# Side-chain swaps in a minibinder against a Ligilactobacillus DUF1617 protein

The target was a DUF1617 family protein from Ligilactobacillus, possibly a single domain of it.

Target sequence: MQTLEFKNYELAPIANFLGELKLKARASRGRSKLFKLIFDKNKEYNEELDDVRKAYYETDGNGNFKMENGDRVLKKGGDVGKLNAELQEVMNEKAVINCTEYLEKFNALYQELLDYPYELDNQTALIYDLLMDELEKLEKEGN

Starting binder sequence: NIIEEIKKARRDLREFIEDLKDLKKKVEEILKKSGSSSGLKLLFIIIQISQAIQEVEDLIDLLLEIEKEERKK

Predicted structure:
């Protein structure tokens, strides 16, 4: 399988990490392409979160959330605890990125990041590890 | 009281979301005008604003849950 897999809530942190990298030309093109793919998946993720909310909050005839006194209007019998559990479930679902067209670019990104020359703090190190685990998996699959 | 404090926090957070949405629109307009040379950096800014909006939306939903729990006492 020629894919990268991340949890939805990891998409934006990985994109932020990618956006700050200084890379040589081919790795930079790989970074830019991966960033755009993650951007699109993050947009889908945000739309899914709003779709879940629409099951619990009232909407108007245009599909916008109904507002009263600065608050959204909970549907009769709406269970906010179940809403928050469903939102967390969506946050933990896998976003799958098809990499077939970009294998050489993503491998170049992986190779340059193997010898990343800068210190990583705890938060950045976790994001680096998540990205590198997926890129390593992709490289080992050899396609 | 605690219920009213929670309600005020949700309203303040909702106002903050509207400011973030306005900022996002401004960045999207800049993206349309700038052409390709700044496009990736502007998309980076847009994803950061979108993440902030969703995090605040999550806080508002959690504060509503906390209010409902307080009312059961």
């Amino acid at each position: 399988m020629q894919t990268l897999e991340f949890k939805n809530y990891e998409l934006a942190p990985i994109a932020n990490f990618l956006g700050e990298l200084k890379l040589k030309a081919r790795a930079s093109r790989g970074r830019s392409k991966l960033f755009k793919l993650i951007f699109d998946k993050n947009k889908e993720y945000n739309e899914e979160l709003d779709d879940v909310r629409k099951a619990y909050y009232e909407t108007d005839g245009n599909g916008n959330f109904k507002m009263e006194n600065g608050d959204r209007v909970l549907k009769k019998g709406g269970d906010v605890g179940k809403l928050n559990a469903e939102l967390q479930e969506v946050m933990n679902e896998k976003a799958v990125i098809n990499c077939t067209e970009y294998l050489e670019k993503f491998n170049a990104l992986y190779q340059e990041l193997l010898d990343y020359p800068y210190e990583l703090d705890n938060q950045t190190a976790l994001i680096y590890d998540l990205l590198m685990d997926e890129l390593e998996k992709l490289e080992k699959e050899g396609n | 009281n605690i219920i009213e404090e929670i309600k005020k926090a949700r309203r303040d957070l909702r106002e903050f979301i509207e400011d973030l949405k306005d900022l996002k629109k401004k960045v999207e307009e800049i993206l349309k005008k700038s052409g390709s040379s700044s496009g990736l950096k502007l998309l980076f800014i847009i994803i950061q604003i979108s993440q902030a909006i969703q995090e605040v939306e999550d806080l508002i939903d959690l504060l509503l849950e906390i209010e409902k729990e307080e009312r059961k006492k």

All structures and effects on binding described here were computed, and none was measured.

## The surface around target Phe35 and Phe39

The first design, p.Arg10Ala + p.Ile47Val + p.Glu57Leu, was a far poorer predicted binder than the starting sequence, which remained the reference. Ala10, in the binder's first helix, gave up a salt bridge to target Asp71. In the second helix, Leu57 lost a bridge to target Arg72, while the shorter Val47 left target Phe35 and Asn42, keeping Phe39 and gaining Ala12. The design could not separate these changes.

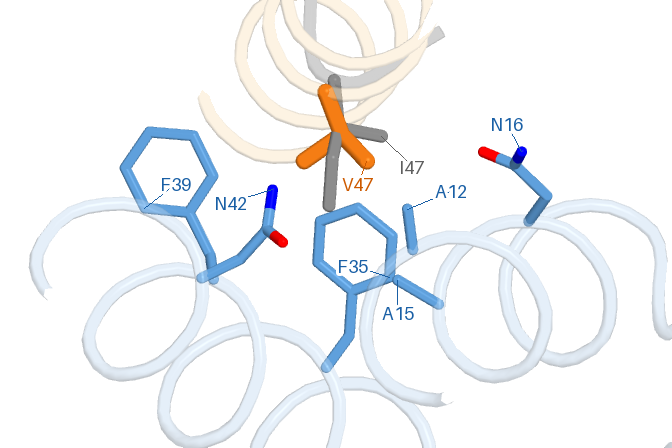
The p.Ile47Val swap near target Ala12, Phe35, Phe39 and Asn42, with the old side chain gray, the new one orange and target residues blue. Dashes in these pictures mark polar contacts in a single prediction; the description keeps to bonds found in a majority of the models.

Predicted affinity rose with p.Phe44Thr, and this design became the reference. In the second helix, Phe44 had rested on target Asn16, Gly19 and Phe35. Threonine kept Asn16 and Phe35, while binder Leu40 now reached target Gly19 and Arg31. A smaller side chain may have let the helix sit more snugly.

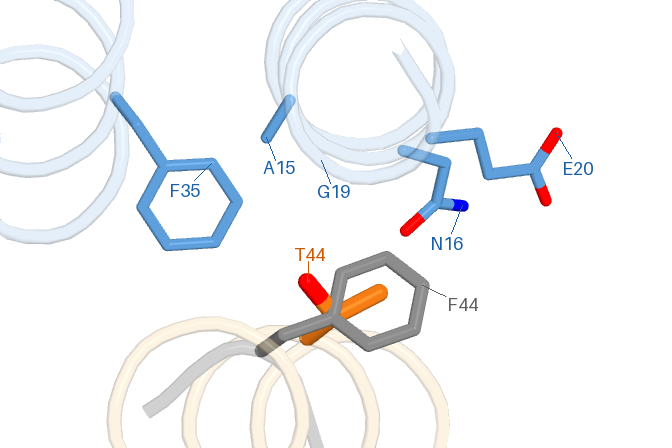
The p.Phe44Thr swap beside target Asn16, Gly19 and Phe35.

At the same position, p.Thr44Tyr had a strongly negative predicted effect and was dropped. Tyrosine touched the same target residues as threonine, but binder Leu40 lost target Gly19, and more distant contacts with target Leu83 and Asn84 disappeared. Both aromatic residues had thus fared worse than threonine, suggesting limited room here.

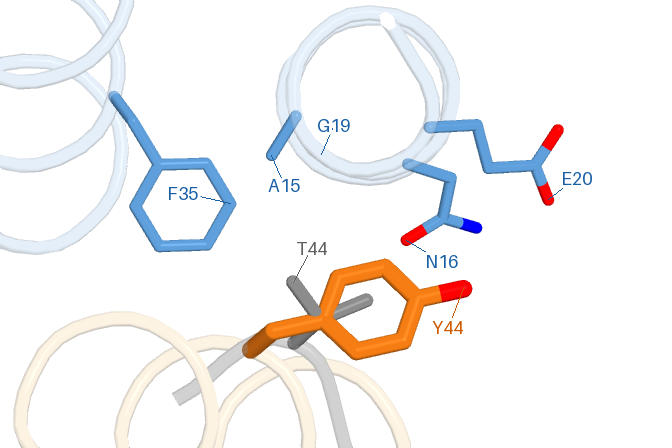
The p.Thr44Tyr swap beside target Asn16, Gly19 and Phe35.

With p.Ile47Met, predicted affinity was essentially unchanged, so isoleucine stayed. Methionine preserved the packing against target Ala12, Phe39 and Asn42 and added Ala15, although binder Gln54 lost its hydrogen bond to target Arg53. The site apparently accepted either a branched or a flexible hydrophobic chain of this size.

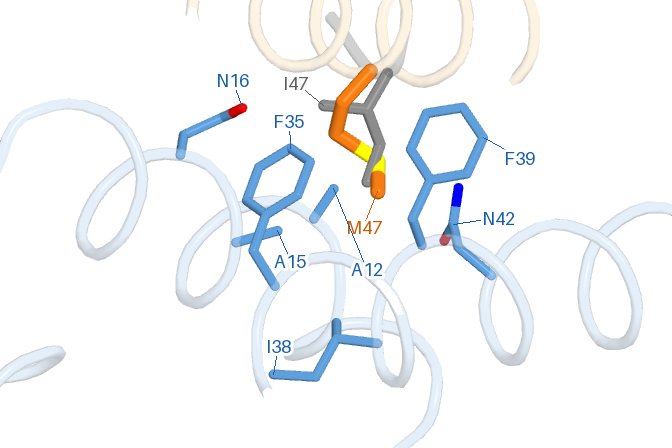
The p.Ile47Met swap among target Ala12, Ala15, Phe39 and Asn42.

The combination p.Leu40Ile + p.Leu43Ala + p.Ile47Ser gave a much poorer predicted binder and was set aside. Along this face of the second helix, Ile40 lost target Gly19, Ala43 lost target Phe39, and Ser47 traded target Ala12 and Asn42 for a hydrogen bond to Asn16. New polar contacts probably could not replace the hydrophobic cover over the target's phenylalanines, though no swap was isolated.

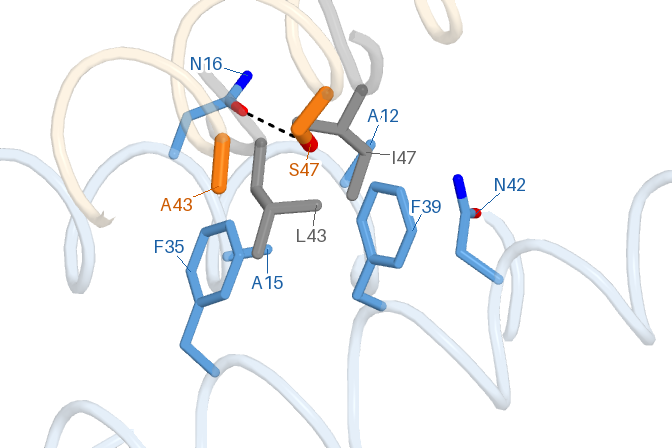
The p.Ile47Ser and p.Leu43Ala swaps near target Asn16, Phe35 and Phe39.

## The patch at target Pro13 and the margins of the interface

The predicted effect of p.Gln51Trp was positive, and the swap was carried into a new reference. Midway along the second helix, glutamine had touched only target Ala12, whereas tryptophan spread across Ala12, Pro13 and Asn16. Binder Gln48 also formed hydrogen bonds to target Asn16 and Glu20, and Ile47 reached target Ala15. Broad aromatic rings stack well on proline, which plausibly contributed.

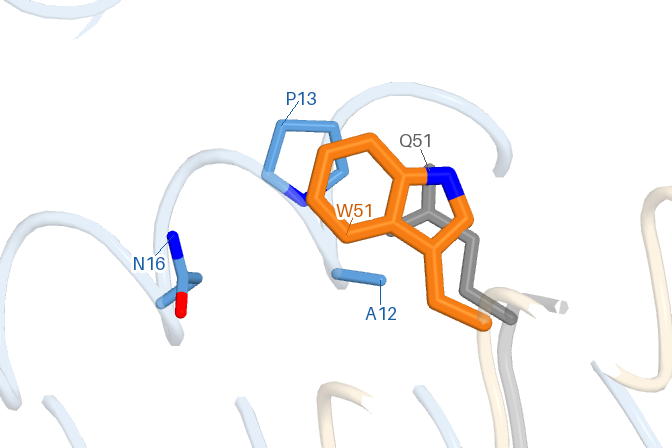
The p.Gln51Trp swap over target Ala12, Pro13 and Asn16.

In the first helix, p.Arg14Tyr lowered predicted affinity and was not kept. Arginine had lain against Met67 and Arg72 of a target loop, despite sharing the latter's charge. Tyrosine retained both contacts, added Asp71 and removed the like-charge pairing, so the local contacts did not explain the decline. Further away, binder Asp61 lost hydrogen bonds with target Tyr57 and Asn84.

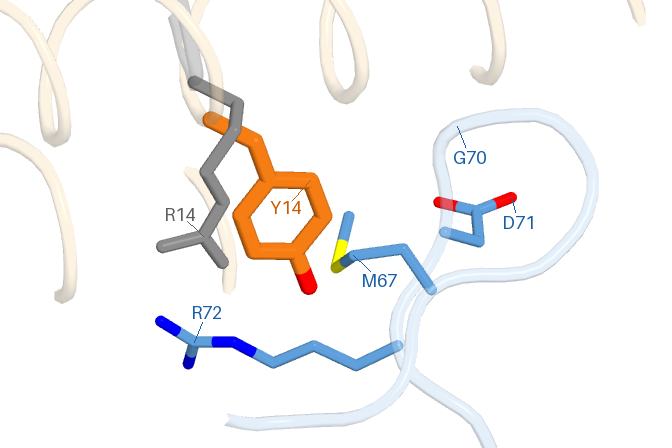
The p.Arg14Tyr swap against target Met67, Asp71 and Arg72.

The swap p.Gly39Glu was neutral for predicted binding, and the reference retained glycine. This position, early in the second helix, had made no stable contact, and glutamate formed a salt bridge with target Lys36. Such peripheral ion pairs often contribute little because water competes for both charges.

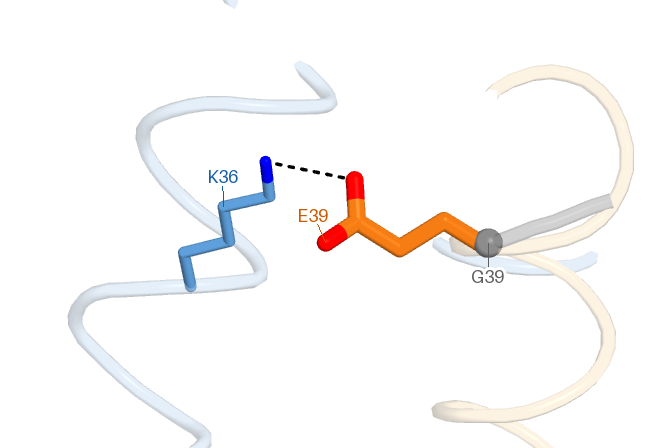
The p.Gly39Glu swap next to target Lys36.

Predicted affinity fell with p.Trp51Asn, so tryptophan stayed. The short amide reached target Ala12 but left Pro13 and Asn16. Binder Gln48's hydrogen bonds and the contact between binder Ile47 and target Ala15 also vanished, undoing the gains that had accompanied tryptophan.

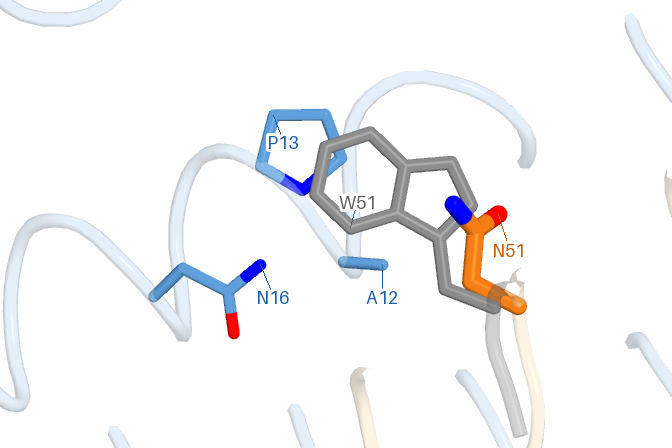
The p.Trp51Asn swap near target Ala12, Pro13 and Asn16.

The p.Leu62Ala design was a poorer predicted binder and was discarded. Leu62, late in the second helix, had only grazed target Asn84, and losing that contact hardly explained the result. However, binder Gln54 and Asp58 lost their polar links to target Arg53, and Asp61 its hydrogen bond to target Tyr57. Leucine may have helped position this stretch of helix.

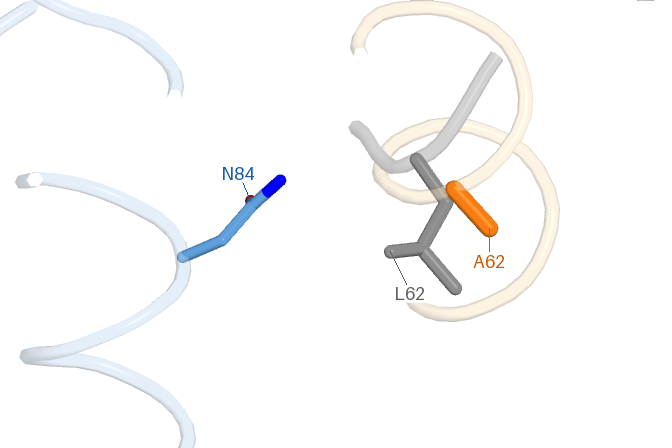
The p.Leu62Ala swap beside target Asn84.

For p.Trp51Arg, the predicted effect was negative and the reference stood. Arginine was long enough to touch target Ala12 and Pro13, but it missed Asn16, and binder Gln48 again lost its hydrogen bonds. Taken with glutamine and asparagine, this suggested that the patch favored a broad, largely nonpolar ring over length alone.

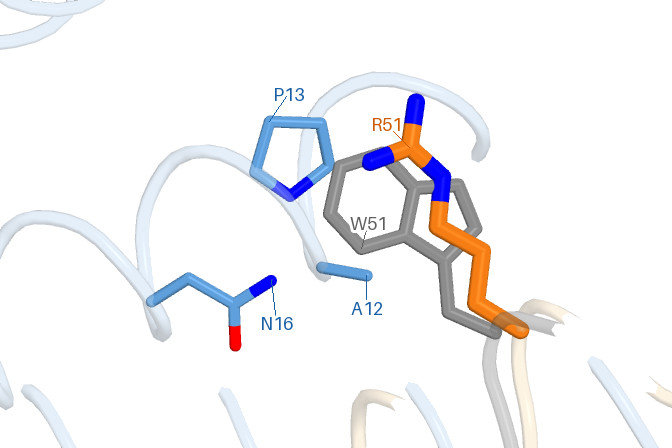
The p.Trp51Arg swap over target Ala12, Pro13 and Asn16.

## The polar region around target Arg53 and Arg72

With p.Arg14Lys + p.Leu40Glu + p.Asp61Leu, predicted affinity fell sharply and the design was rejected. The binder could not be placed reliably, so its new contacts were unknown. In the reference, Arg14 had met the target loop, Leu40 had packed against target Arg31 and Phe35, and Asp61 had bridged to target Arg53 while hydrogen-bonding with Tyr57 and Asn84. Placing charge on a hydrophobic surface and removing it from a polar one were both plausible causes.

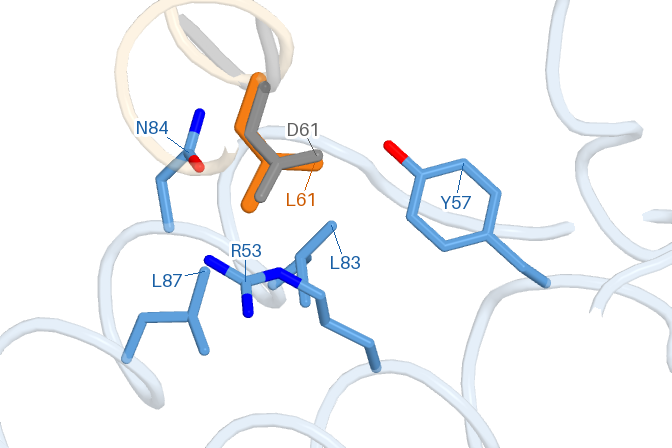
The p.Asp61Leu swap, overlaid on the reference pose, near target Arg53, Tyr57 and Asn84.

On its own, p.Glu57Leu had a large negative predicted effect and was not retained. Binder Glu57 had formed a salt bridge with target Arg72, and with leucine no dependable binding arrangement emerged. A nonpolar side chain may have been poorly suited to the neighborhood of target Arg53 and Arg72. This swap could also have accounted for much of the first design's decline.

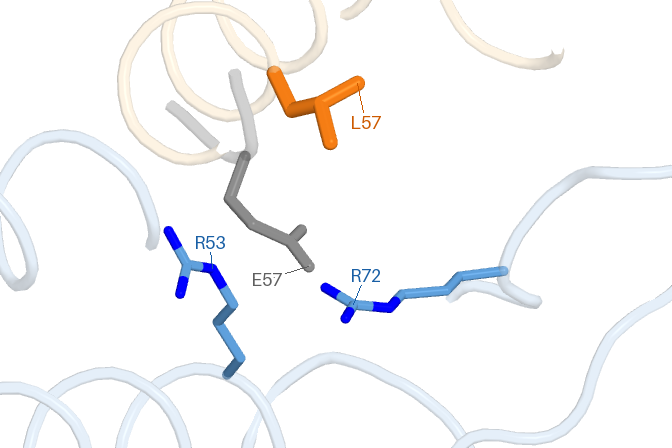
The p.Glu57Leu swap, overlaid on the reference pose, near target Arg53 and Arg72.

The p.Glu57Gln design was a comparable predicted binder, and glutamate remained in the reference. Glutamine gave up the bridge to target Arg72 and lay against Arg53, while binder Gln54 moved its hydrogen bond from target Arg53 to Asn46. The bridge therefore appeared dispensable, and polarity seemed to be what separated glutamate and glutamine from leucine.

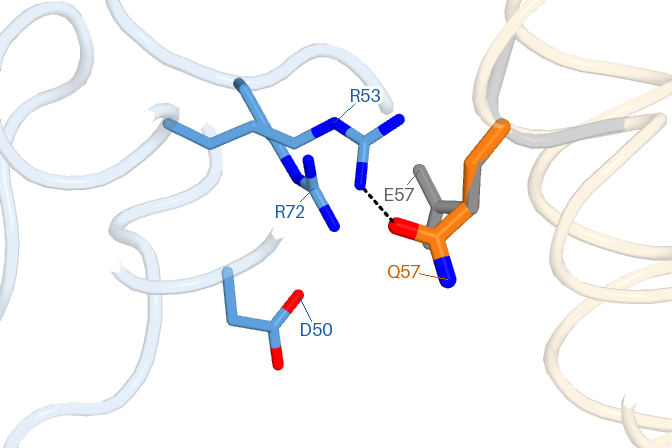
The p.Glu57Gln swap near target Asp50, Arg53 and Arg72.

Together, p.Arg11Val + p.Asp58Thr + p.Glu65Gln raised predicted affinity, and all three entered the reference. Val11, in the first helix, kept the contact with target Gly70. Thr58 surrendered a salt bridge to target Arg53 but stayed on Met91, and Gln65 preserved both packing on target Val80 and a hydrogen bond to Asn84. Binder Ile47 gained target Phe35. Each swap removed a charge, perhaps lowering the cost of shedding water, but the contacts offered no clear explanation and no single swap could be credited.

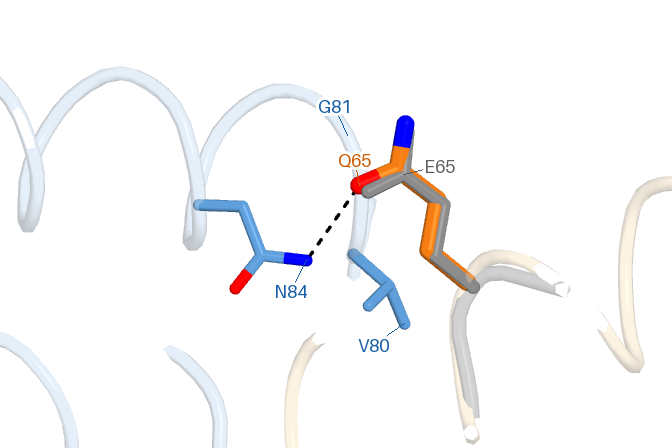
The p.Glu65Gln swap beside target Val80, Gly81 and Asn84.

## The target loops and the length of the second helix

Predicted affinity held steady with p.Leu64Met, which was not adopted. Near the end of the second helix, leucine had packed against target Tyr57, Leu74 and Val80. Methionine lost Tyr57 but kept the other two, suggesting that this hydrophobic site tolerated some variation in shape.

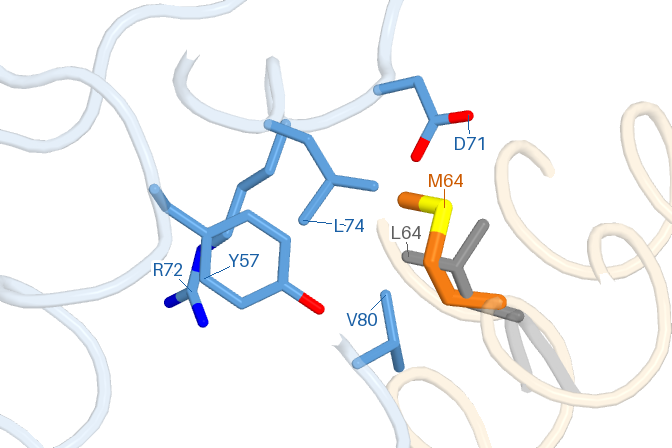
The p.Leu64Met swap among target Tyr57, Leu74 and Val80.

The swap p.Val11Asn made no appreciable difference to predicted affinity, and valine stayed. Valine had rested on target Gly70, while asparagine only brushed Asn69, Gly70 and Asp71. This position beside the loop apparently did not require a hydrophobic side chain.

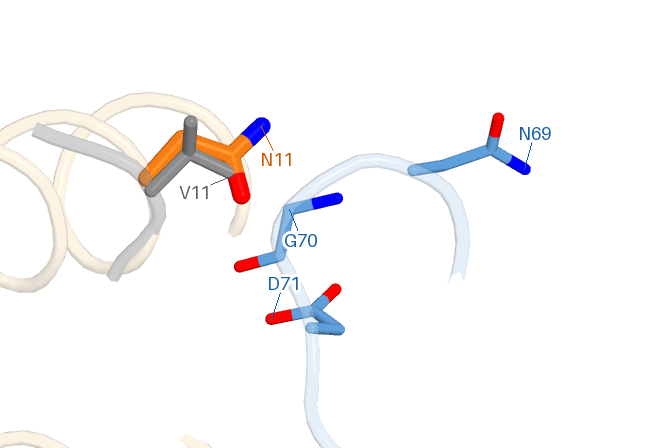
The p.Val11Asn swap beside target Asn69, Gly70 and Asp71.

A steep fall in predicted affinity followed p.Ile47Asn + p.Trp51Asn + p.Asp61Glu, leaving the reference unchanged. Asn47 made hydrogen bonds to target Asn16, Asn42 and the backbone of Ala12, but lost packing on Ala15 and Phe35. Asn51 left target Pro13 and Asn16. The longer Glu61 kept the bridge to target Arg53 while losing Tyr57 and Leu87. Only the swap at 51 had been tested alone, with a smaller penalty, so the other two probably added to the loss.

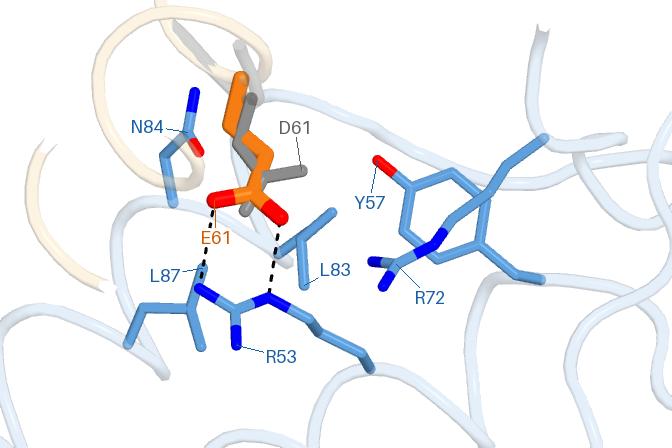
The p.Asp61Glu swap among target Arg53, Tyr57, Asn84 and Leu87.

The design p.Arg10Leu + p.Ile47Met + p.Leu62Tyr was a far poorer predicted binder and was not carried forward. Leu10 lost the salt bridge to target Asp71 and scarcely reached that residue, Met47 lost target Phe35, and Tyr62 made only glancing contact with target Asn84. Because methionine at 47 had been neutral in an earlier reference, positions 10 and 62 were the likelier sources of the decline.

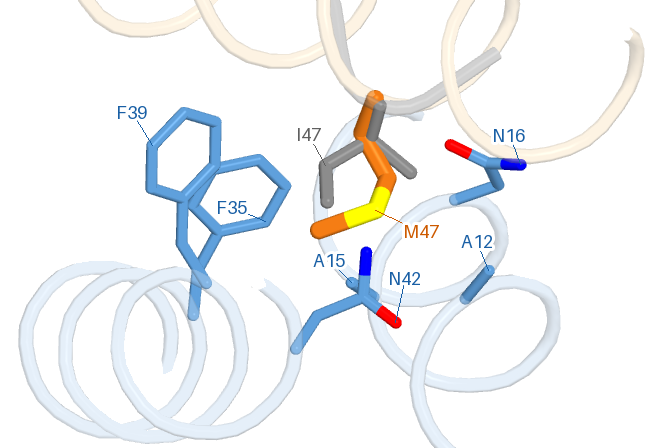
The p.Ile47Met swap among target Ala12, Ala15, Phe35, Phe39 and Asn42.

## The interface as a whole

The best design carried p.Arg11Val + p.Phe44Thr + p.Gln51Trp + p.Asp58Thr + p.Glu65Gln. It was a far better predicted binder than the starting sequence, and its interface was modelled with confidence.

Final binder sequence: NIIEEIKKARVDLREFIEDLKDLKKKVEEILKKSGSSSGLKLLTIIIQISWAIQEVETLIDLLLQIEKEERKK

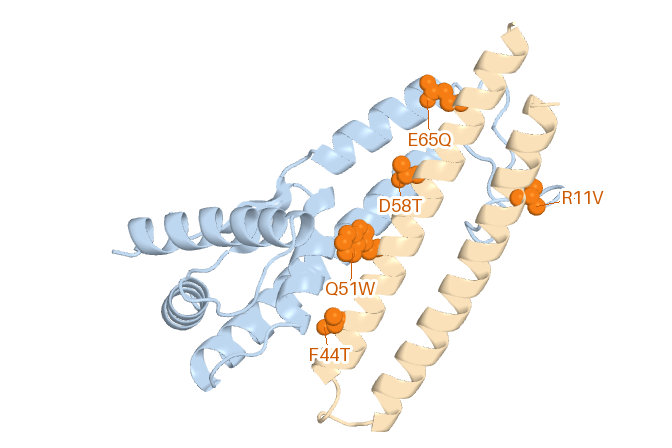
The whole final complex, with the target pale blue, the binder pale orange and side chains that differ from the start shown as orange spheres.

The predictions favored a binder whose second helix carried most of the interface. Hydrophobic side chains at binder positions 40, 43, 46 and 47 covered target Phe35 and Phe39, with isoleucine or methionine acceptable at 47. Position 44 was best served by the small threonine. Position 51 favored tryptophan over target Ala12, Pro13 and Asn16, accompanied by hydrogen bonds from binder Gln48.

Further along, the predictions favored glutamate or glutamine at binder position 57, leucine at 62, and leucine or methionine at 64. The uncharged Thr58 and Gln65 were favored as part of a set with Val11, which asparagine could replace. In the first helix, arginine was preferred to tyrosine at 14. Binder Arg10, paired with target Asp71, and binder Asp61, paired with target Arg53, appeared worth preserving, although both were only ever changed alongside other residues.

The predictions argued against aromatic bulk at binder position 44, polar replacements at 51, leucine at 57 and alanine at 62. Less directly, they also disfavored small or polar residues over the target's phenylalanines. Extra hydrogen bonds did not rescue designs that gave up this packing, and an added salt bridge at the margin brought no predicted gain.